# Minibinder variants against a DinB-like domain-containing protein

Target sequence: MESVFKTWKTSRNLYLAYFDKYTLVQLNKIPDGFSNNLIWNIGHVIVAQQALIYKLSDLQGYISGELFERYKSGTKPTEQTSENEVNELKDLLISLIEKTETDFNNEKFVTFNEKVTGTGFHLKTLKDSFEFNNYHEGLHLGLMMNIQKFV

Starting binder: GSSSGGLSDAEVAALEAELDALRYQLNKLADDYAKQLGQIKKKNPGDEKKIQQLQAKLLKQFLPQKAKIMKKVDAVKAKLAAQ

Computed backbone of the complex, before any changes:
Amino acid sequence: MESVFKTWKTSRNLYLAYFDKYTLVQLNKIPDGFSNNLIWNIGHVIVAQQALIYKLSDLQGYISGELFERYKSGTKPTEQTSENEVNELKDLLISLIEKTETDFNNEKFVTFNEKVTGTGFHLKTLKDSFEFNNYHEGLHLGLMMNIQKFV
Amino acid sequence: GSSSGGLSDAEVAALEAELDALRYQLNKLADDYAKQLGQIKKKNPGDEKKIQQLQAKLLKQFLPQKAKIMKKVDAVKAKLAAQ
Repeated sequence: MESVFKTWKTSRNLYLAYFDKYTLVQLNKIPDGFSNNLIWNIGHVIVAQQALIYKLSDLQGYISGELFERYKSGTKPTEQTSENEVNELKDLLISLIEKTETDFNNEKFVTFNEKVTGTGFHLKTLKDSFEFNNYHEGLHLGLMMNIQKFV
Repeated sequence: GSSSGGLSDAEVAALEAELDALRYQLNKLADDYAKQLGQIKKKNPGDEKKIQQLQAKLLKQFLPQKAKIMKKVDAVKAKLAAQ
């Protein structure tokens, strides 16, 4: 699990850099031909990690139901993400690493509900979910690298 | 929208709120388990065999309590899926 957490921490720092590089306007921009924006992809990986690790473990996690509904799979931006919400997402990117690692080390994840993802990954164990989360964050980072060319 | 075969927006919201409350109960149960396991480890430093035996007893108490809450979760999920 050490290498899985190392990769995830590196991934989250790559996401964090977007808040320093792009303005609120740029984070919210949906370029022509795209269905979402930089900030949606950031919010999406935050809520997806909570679903993959906490919801599949029968736990509530650390994000509100409203945030989850706004950024869950199958959604897209319907209104501008406010500066306050952008700041909330920025704080969550990093704070959720520490909270998740603490809960993992304290063995809070007692049970796990296996899942087959929409793309065919079979998540049999919590470890599989952590590994898939790293893949999923890489996928959305790649999408963001294309969106950023047009903001 | 309301119908004879579906749930109103208000009924859906109430069921989703109930589901959130049940998940909160699961979270509290898991926190209590993790706290008790921490106490077992503190009282038996370096004794992995005894820690494993005591943890197994703790799980025997935890899992039936979780199953009771999960039965309610499944019932709420079934109501939401029926619309």

The site on the DinB-like protein comprised two stretches, S57 to Q60 and N106 to T111. S57 and N106 lay in helices, while D58, L59, Q60, E107, K108, V110 and T111 lay in loops.

All structures and effects came from comparing predicted complexes; nothing was measured. Each mutant was judged against the parent sequence, the best binder up to that point, and its mutations were carried forward only where stated.

## Mutant 1: L26V

L26V, in binder helix 1, was strongly favored by the calculation and was kept. The starting binder had no reliable placement on the target, whereas this mutant docked with V26 against target D58. The shorter hydrophobic side chain may have let the helix sit closer to the loop.

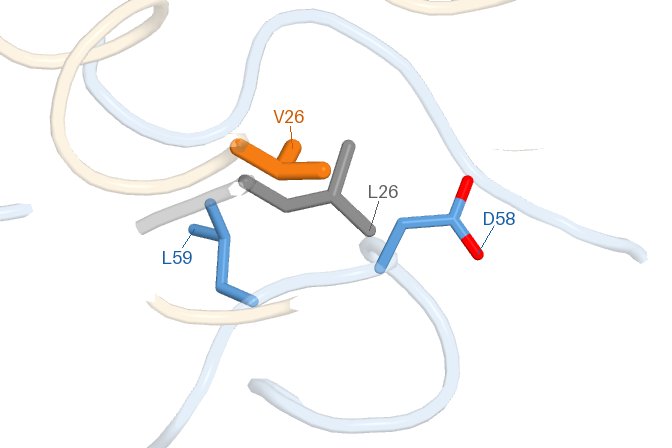
L26V beside target D58 and L59, with the old side chain gray, the new one orange and target residues blue. Throughout, dashed lines are the polar contacts of just the one model drawn; the text follows the consensus of the predictions, so the two can differ.

## Mutant 2: E16L, R23Q, Y33M

Together, E16L, R23Q and Y33M in helix 1 were expected to reduce affinity greatly. In the parent sequence, E16 had no consistent contact, R23 lay against target Q60, and Y33 covered target V110. The mutant could not be placed reliably. Losing the aromatic ring was a plausible cause, but was not isolated here.

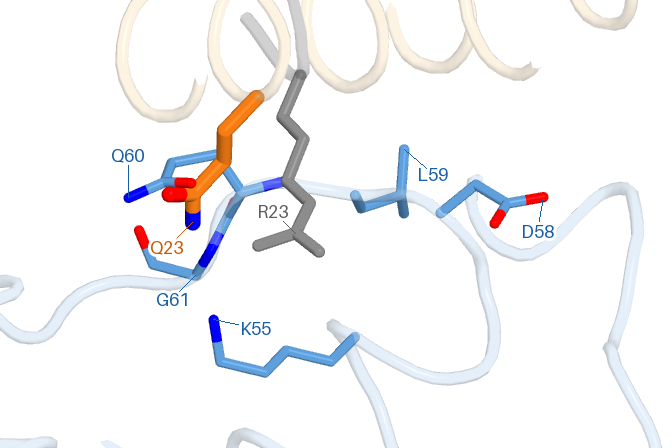
R23Q, overlaid on the parent's pose, near target K55 and D58 to G61.

## Mutant 3: R23Q

R23Q alone was disfavored. Glutamine preserved the contact with target Q60 and removed a positive charge near target K55, while binder A30 gained contact with target K108. These apparently helpful changes did not explain the result.

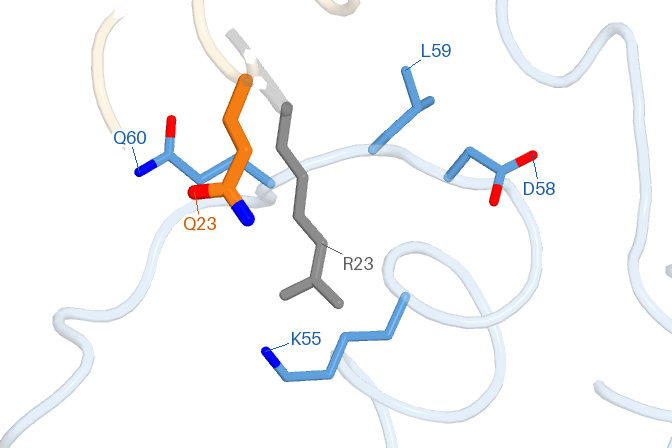
R23Q with target K55, D58, L59 and Q60.

## Mutant 4: Q55K

Q55K, in helix 2, left predicted affinity essentially unchanged. Glutamine had only grazed target E107, and lysine formed a salt bridge with it. However, binder N27 lost its contacts with target L59 and Q60, including a backbone hydrogen bond, which may have cancelled the gain.

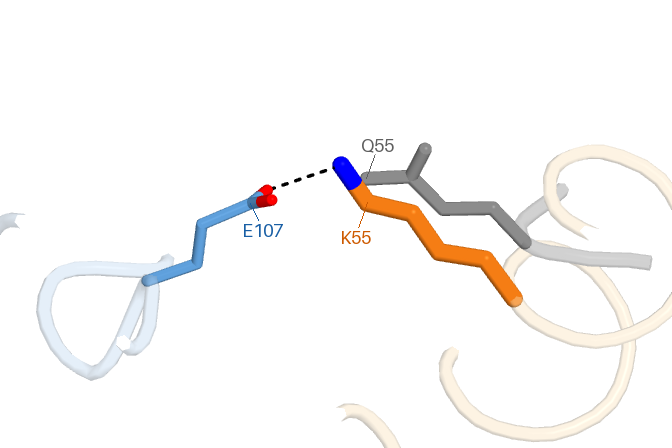
Q55K beside target E107.

## Mutant 5: V12E, Y24A, Q55L

The combination of V12E and Y24A in helix 1 with Q55L in helix 2 was heavily disfavored, and no dependable complex emerged. V12 had made no steady contact, but Y24 had rested on target Q60 and Q55 had brushed target E107. Removing the ring or putting a nonpolar group beside a carboxylate could each have contributed.

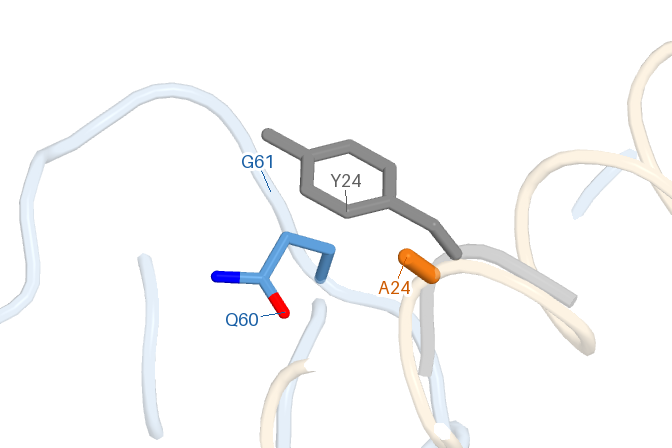
Y24A with target Q60 and G61.

## Mutant 6: F62V

F62V, in helix 2, was expected to reduce affinity sharply. Phenylalanine had packed against target V110, and with valine the binder's position became uncertain. This parent sequence seemed to depend on the larger side chain's reach.

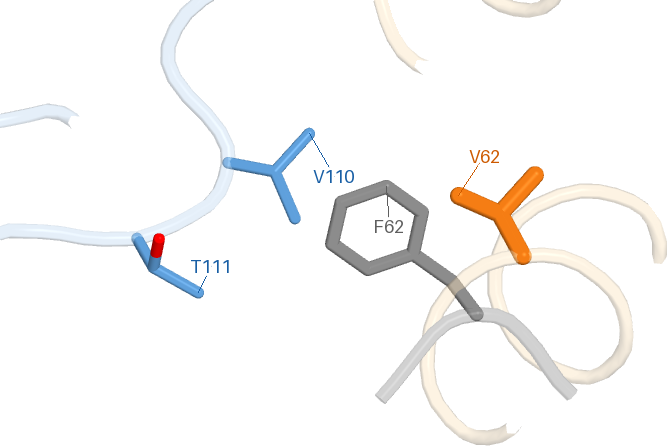
F62V near target V110 and T111.

## Mutant 7: N27D

N27D, in helix 1, was expected to enhance affinity and entered the parent sequence. Aspartate retained asparagine's packing against target L59 and Q60 and its hydrogen bond to the Q60 backbone. It added a bond to the target G61 backbone and a salt bridge with target K108, so the carboxylate probably helped by linking both stretches of the site. Binder A30 and D31 also settled against K108, although D31 came near the like-charged target D103.

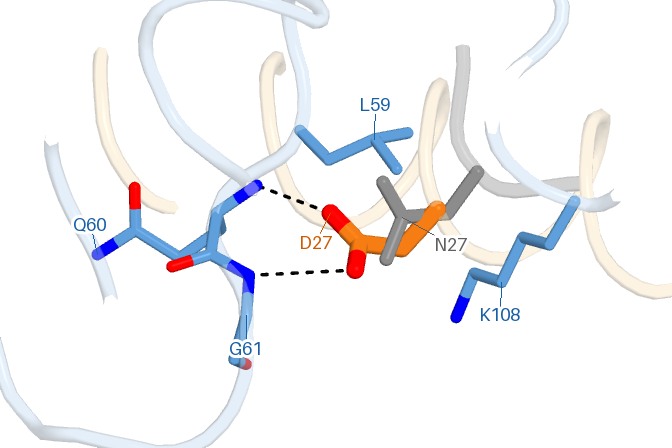
N27D with target L59, Q60, G61 and K108.

## Mutant 8: A34M

A34M, in helix 1, was strongly disfavored by the calculation. Alanine had nestled against target N106 and K108, and methionine left the binder without a convincing placement, suggesting too little room for a long side chain.

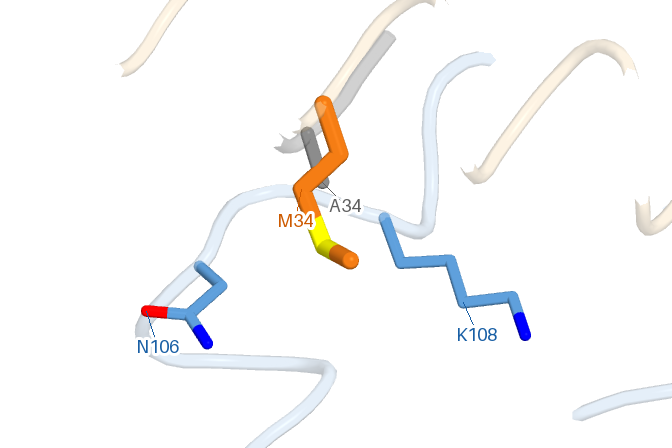
A34M beside target N106 and K108.

## Mutant 9: Q55K

Q55K, now on the parent sequence carrying D27, was favored and retained. A hydrogen bond to target E107 became a salt bridge. This time position 27 lost no contacts, which may explain why the same charge pair brought a net gain.

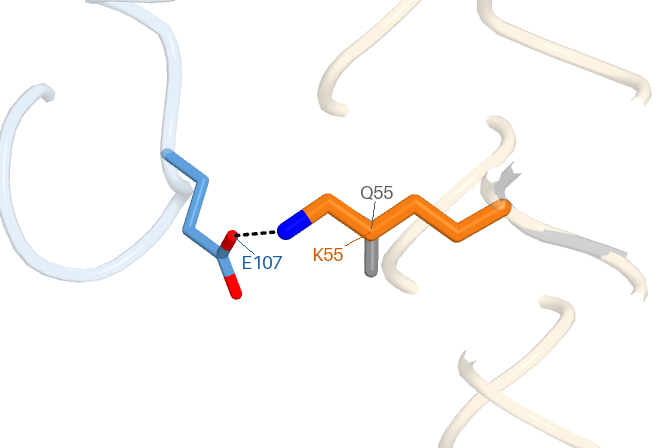
Q55K and target E107.

## Mutant 10: D31Y

With D31Y in helix 1, a large reduction in affinity was expected. Aspartate had packed against target K108 and formed a salt bridge with it, whereas tyrosine scarcely reached it. Binder D27 lost its own bridge to K108 too, so the penalty probably reflected that lysine losing both acidic partners.

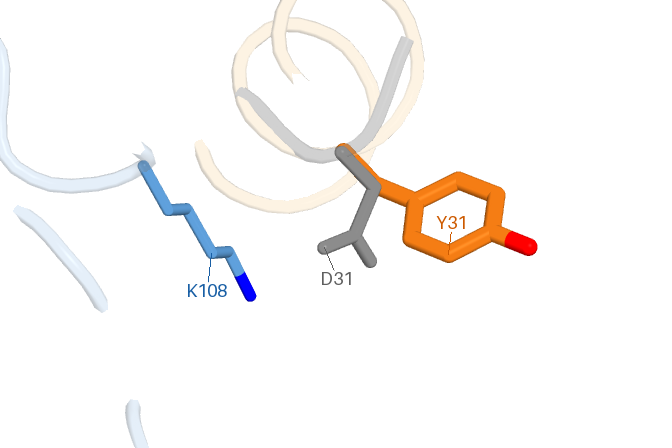
D31Y beside target K108.

## Mutant 11: Y33Q

Y33Q, in helix 1, was heavily disfavored. Tyrosine had lain against target V110, while glutamine only skimmed target E107, K108 and V110. Binder L59 gained contact with V110, but apparently could not replace the ring's broad nonpolar surface.

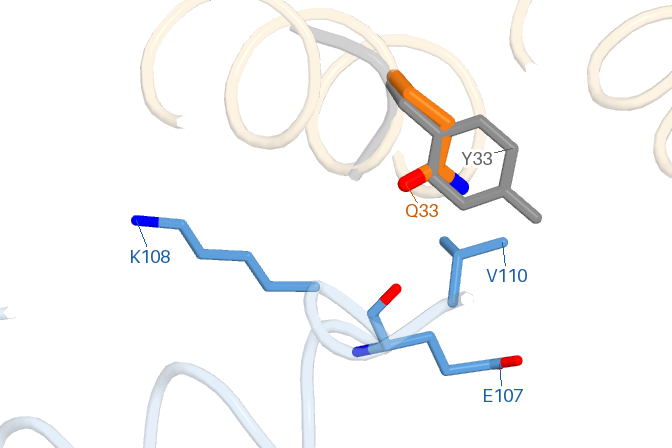
Y33Q with target E107, K108 and V110.

## Mutant 12: D27N, Q61K, F62V

Combining D27N in helix 1 with Q61K and F62V in helix 2 was expected to reduce affinity greatly. N27 still hydrogen-bonded to target Q60, but lacked aspartate's packing and its links to target G61 and K108. V62 had no steady contact with target V110, and binder D31 no longer packed against K108. Binder position 61 made no consistent contact as either residue. No single mutation could be blamed.

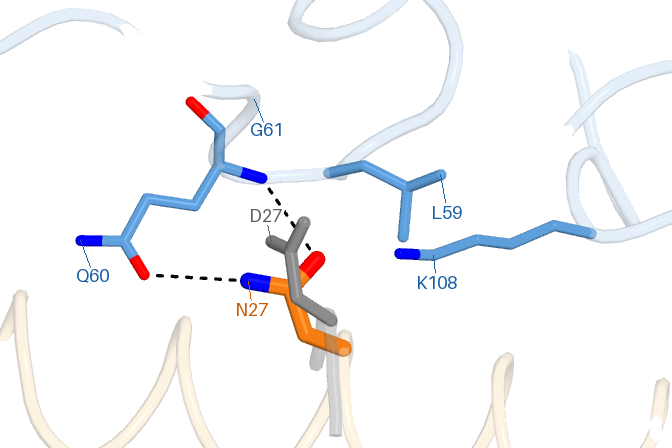
D27N with target L59, Q60, G61 and K108.

## Mutant 13: R23Q

R23Q, on the parent sequence carrying D27 and K55, was neutral in the calculation. It removed the like charge near target K55, but glutamine made only marginal contact with target Q60, and binder D27 lost its bond to the target G61 backbone. These effects may have balanced.

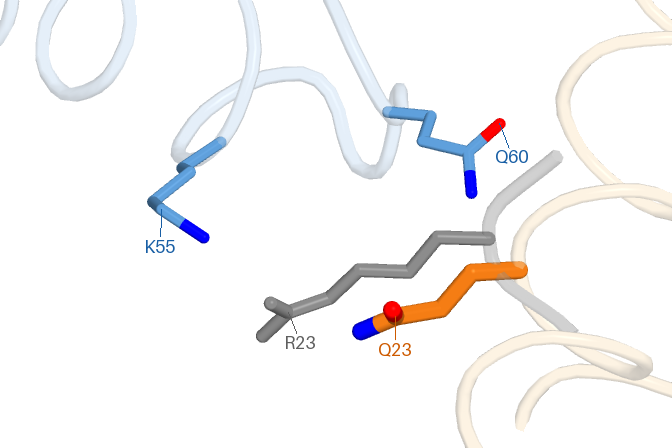
R23Q near target K55 and Q60.

## Mutant 14: R23Q, D27N, F62V

R23Q, D27N and F62V together were favored by the calculation, and all three passed into the parent sequence. Q23 lay against target Q60 and hydrogen-bonded to the target D58 backbone, without arginine's charge near target K55. Binder K66 gained a bond to the target S57 backbone. Meanwhile, N27 gave up the links to target G61 and K108, and V62 only grazed target V110.

Neither R23Q nor F62V had helped alone, and D27N with F62V had fared badly alongside Q61K. The benefit therefore appeared to depend on the combination, perhaps through a better fit along the target's S57 and D58 backbone.

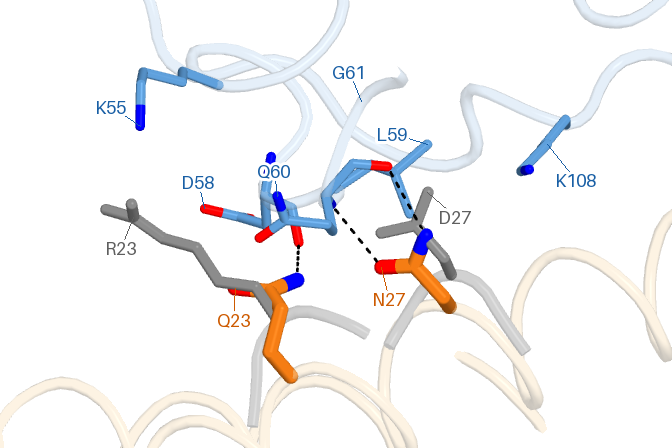
D27N and R23Q with target K55, D58 to G61 and K108.

## Mutant 15: N27S, V62F, M70R

N27S in helix 1, with V62F and M70R in helix 2, was strongly disfavored and yielded no trustworthy pose. N27 had held target L59 and Q60, V62 had brushed target V110, and M70 had rested on target D58. Serine may have been too short, or the larger residues may have disturbed the fit. Any attraction between arginine and D58 did not rescue the set.

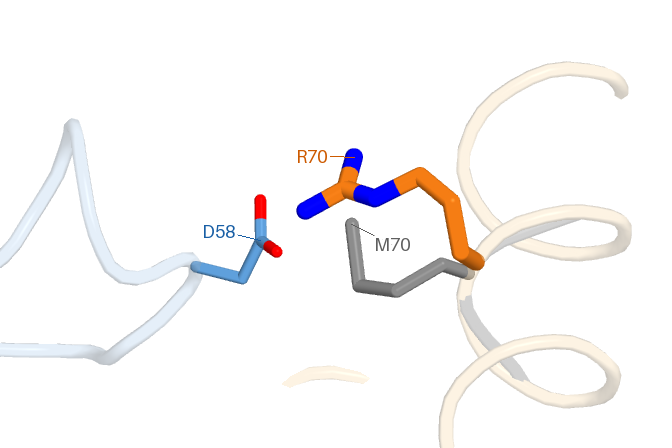
M70R, overlaid on the parent's pose, beside target D58.

## Mutant 16: K66R

K66R, in helix 2, was expected to reduce affinity sharply despite conserving the charge. Arginine kept the hydrogen bonds to target T111 and the S57 backbone, but lost lysine's salt bridge with target D58 and its packing against D58 and T111. Binder V26 and N27 also lost contact with target D58 and L59, respectively. The broader guanidinium group probably fitted this spot poorly.

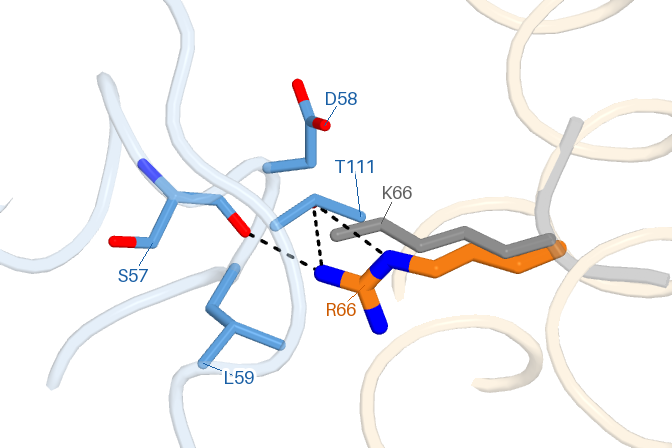
K66R with target S57, D58, L59 and T111.

## Mutant 17: V26A, A34L, K55I

V26A and A34L in helix 1, plus K55I in helix 2, were heavily disfavored, leaving the docking uncertain. They shortened the side chain against target D58, added bulk against target N106 and removed a charge partner of target E107. Any of these could have mattered, and crowding at position 34 would agree with A34M.

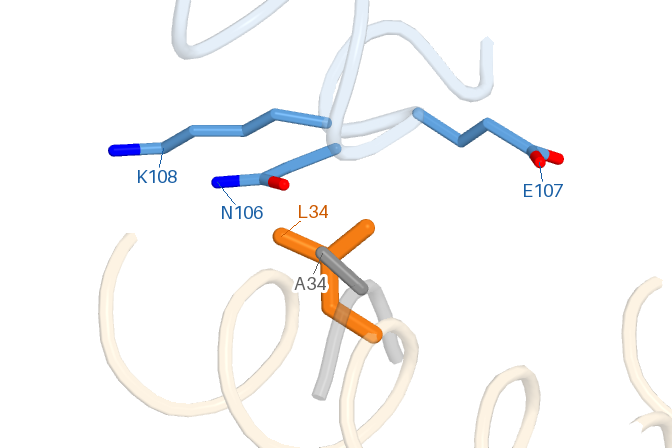
A34L near target N106, E107 and K108.

## The resulting design

Mutant 14 ranked highest overall. It differed from the start by R23Q, L26V, Q55K and F62V, position 27 having returned to asparagine. It was strongly favored over the starting binder, and its interface was predicted with confidence.

Final binder: GSSSGGLSDAEVAALEAELDALQYQVNKLADDYAKQLGQIKKKNPGDEKKIQQLKAKLLKQVLPQKAKIMKKVDAVKAKLAAQ

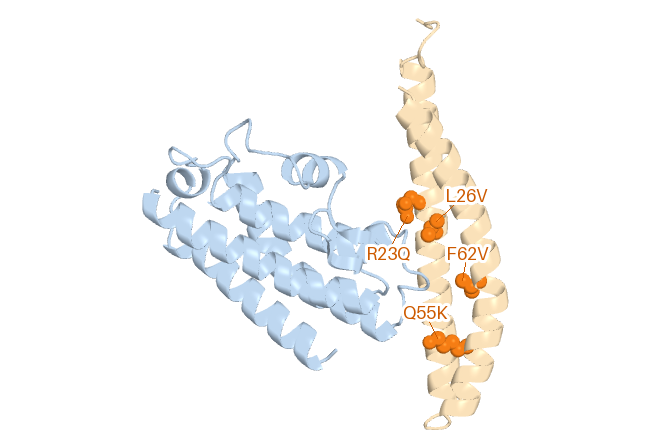
The final complex, with the target pale blue, the binder pale orange and side chains that differ from the start as orange spheres.

## What the predictions favored

Along the target's S57 to Q60 stretch, the predictions favored compact packing and hydrogen bonds to the backbone. Binder V26 and M70 lay against target D58, while Q23 and N27 supplied amides for backbone bonds. Lysine was preferred to arginine at binder position 66, where it joined target S57, D58 and T111.

Along the N106 to T111 stretch, they favored complementary charges: binder K41 and K55 for target E107, and binder D31 for target K108. Packing came from an aromatic Y33 on target V110, small A30 and A34 against target K108 and N106, and L37 against target E107. Binder positions 30, 37 and 41 were never varied, so their roles rested on modelled contacts alone.

The calculation argued against leucine at binder position 26, tyrosine at 31, losing the ring at 33, bulk at 34 and arginine at 66. Preferences at 23, 27, 55 and 62 shifted with the surrounding sequence, so those positions were best judged in combination.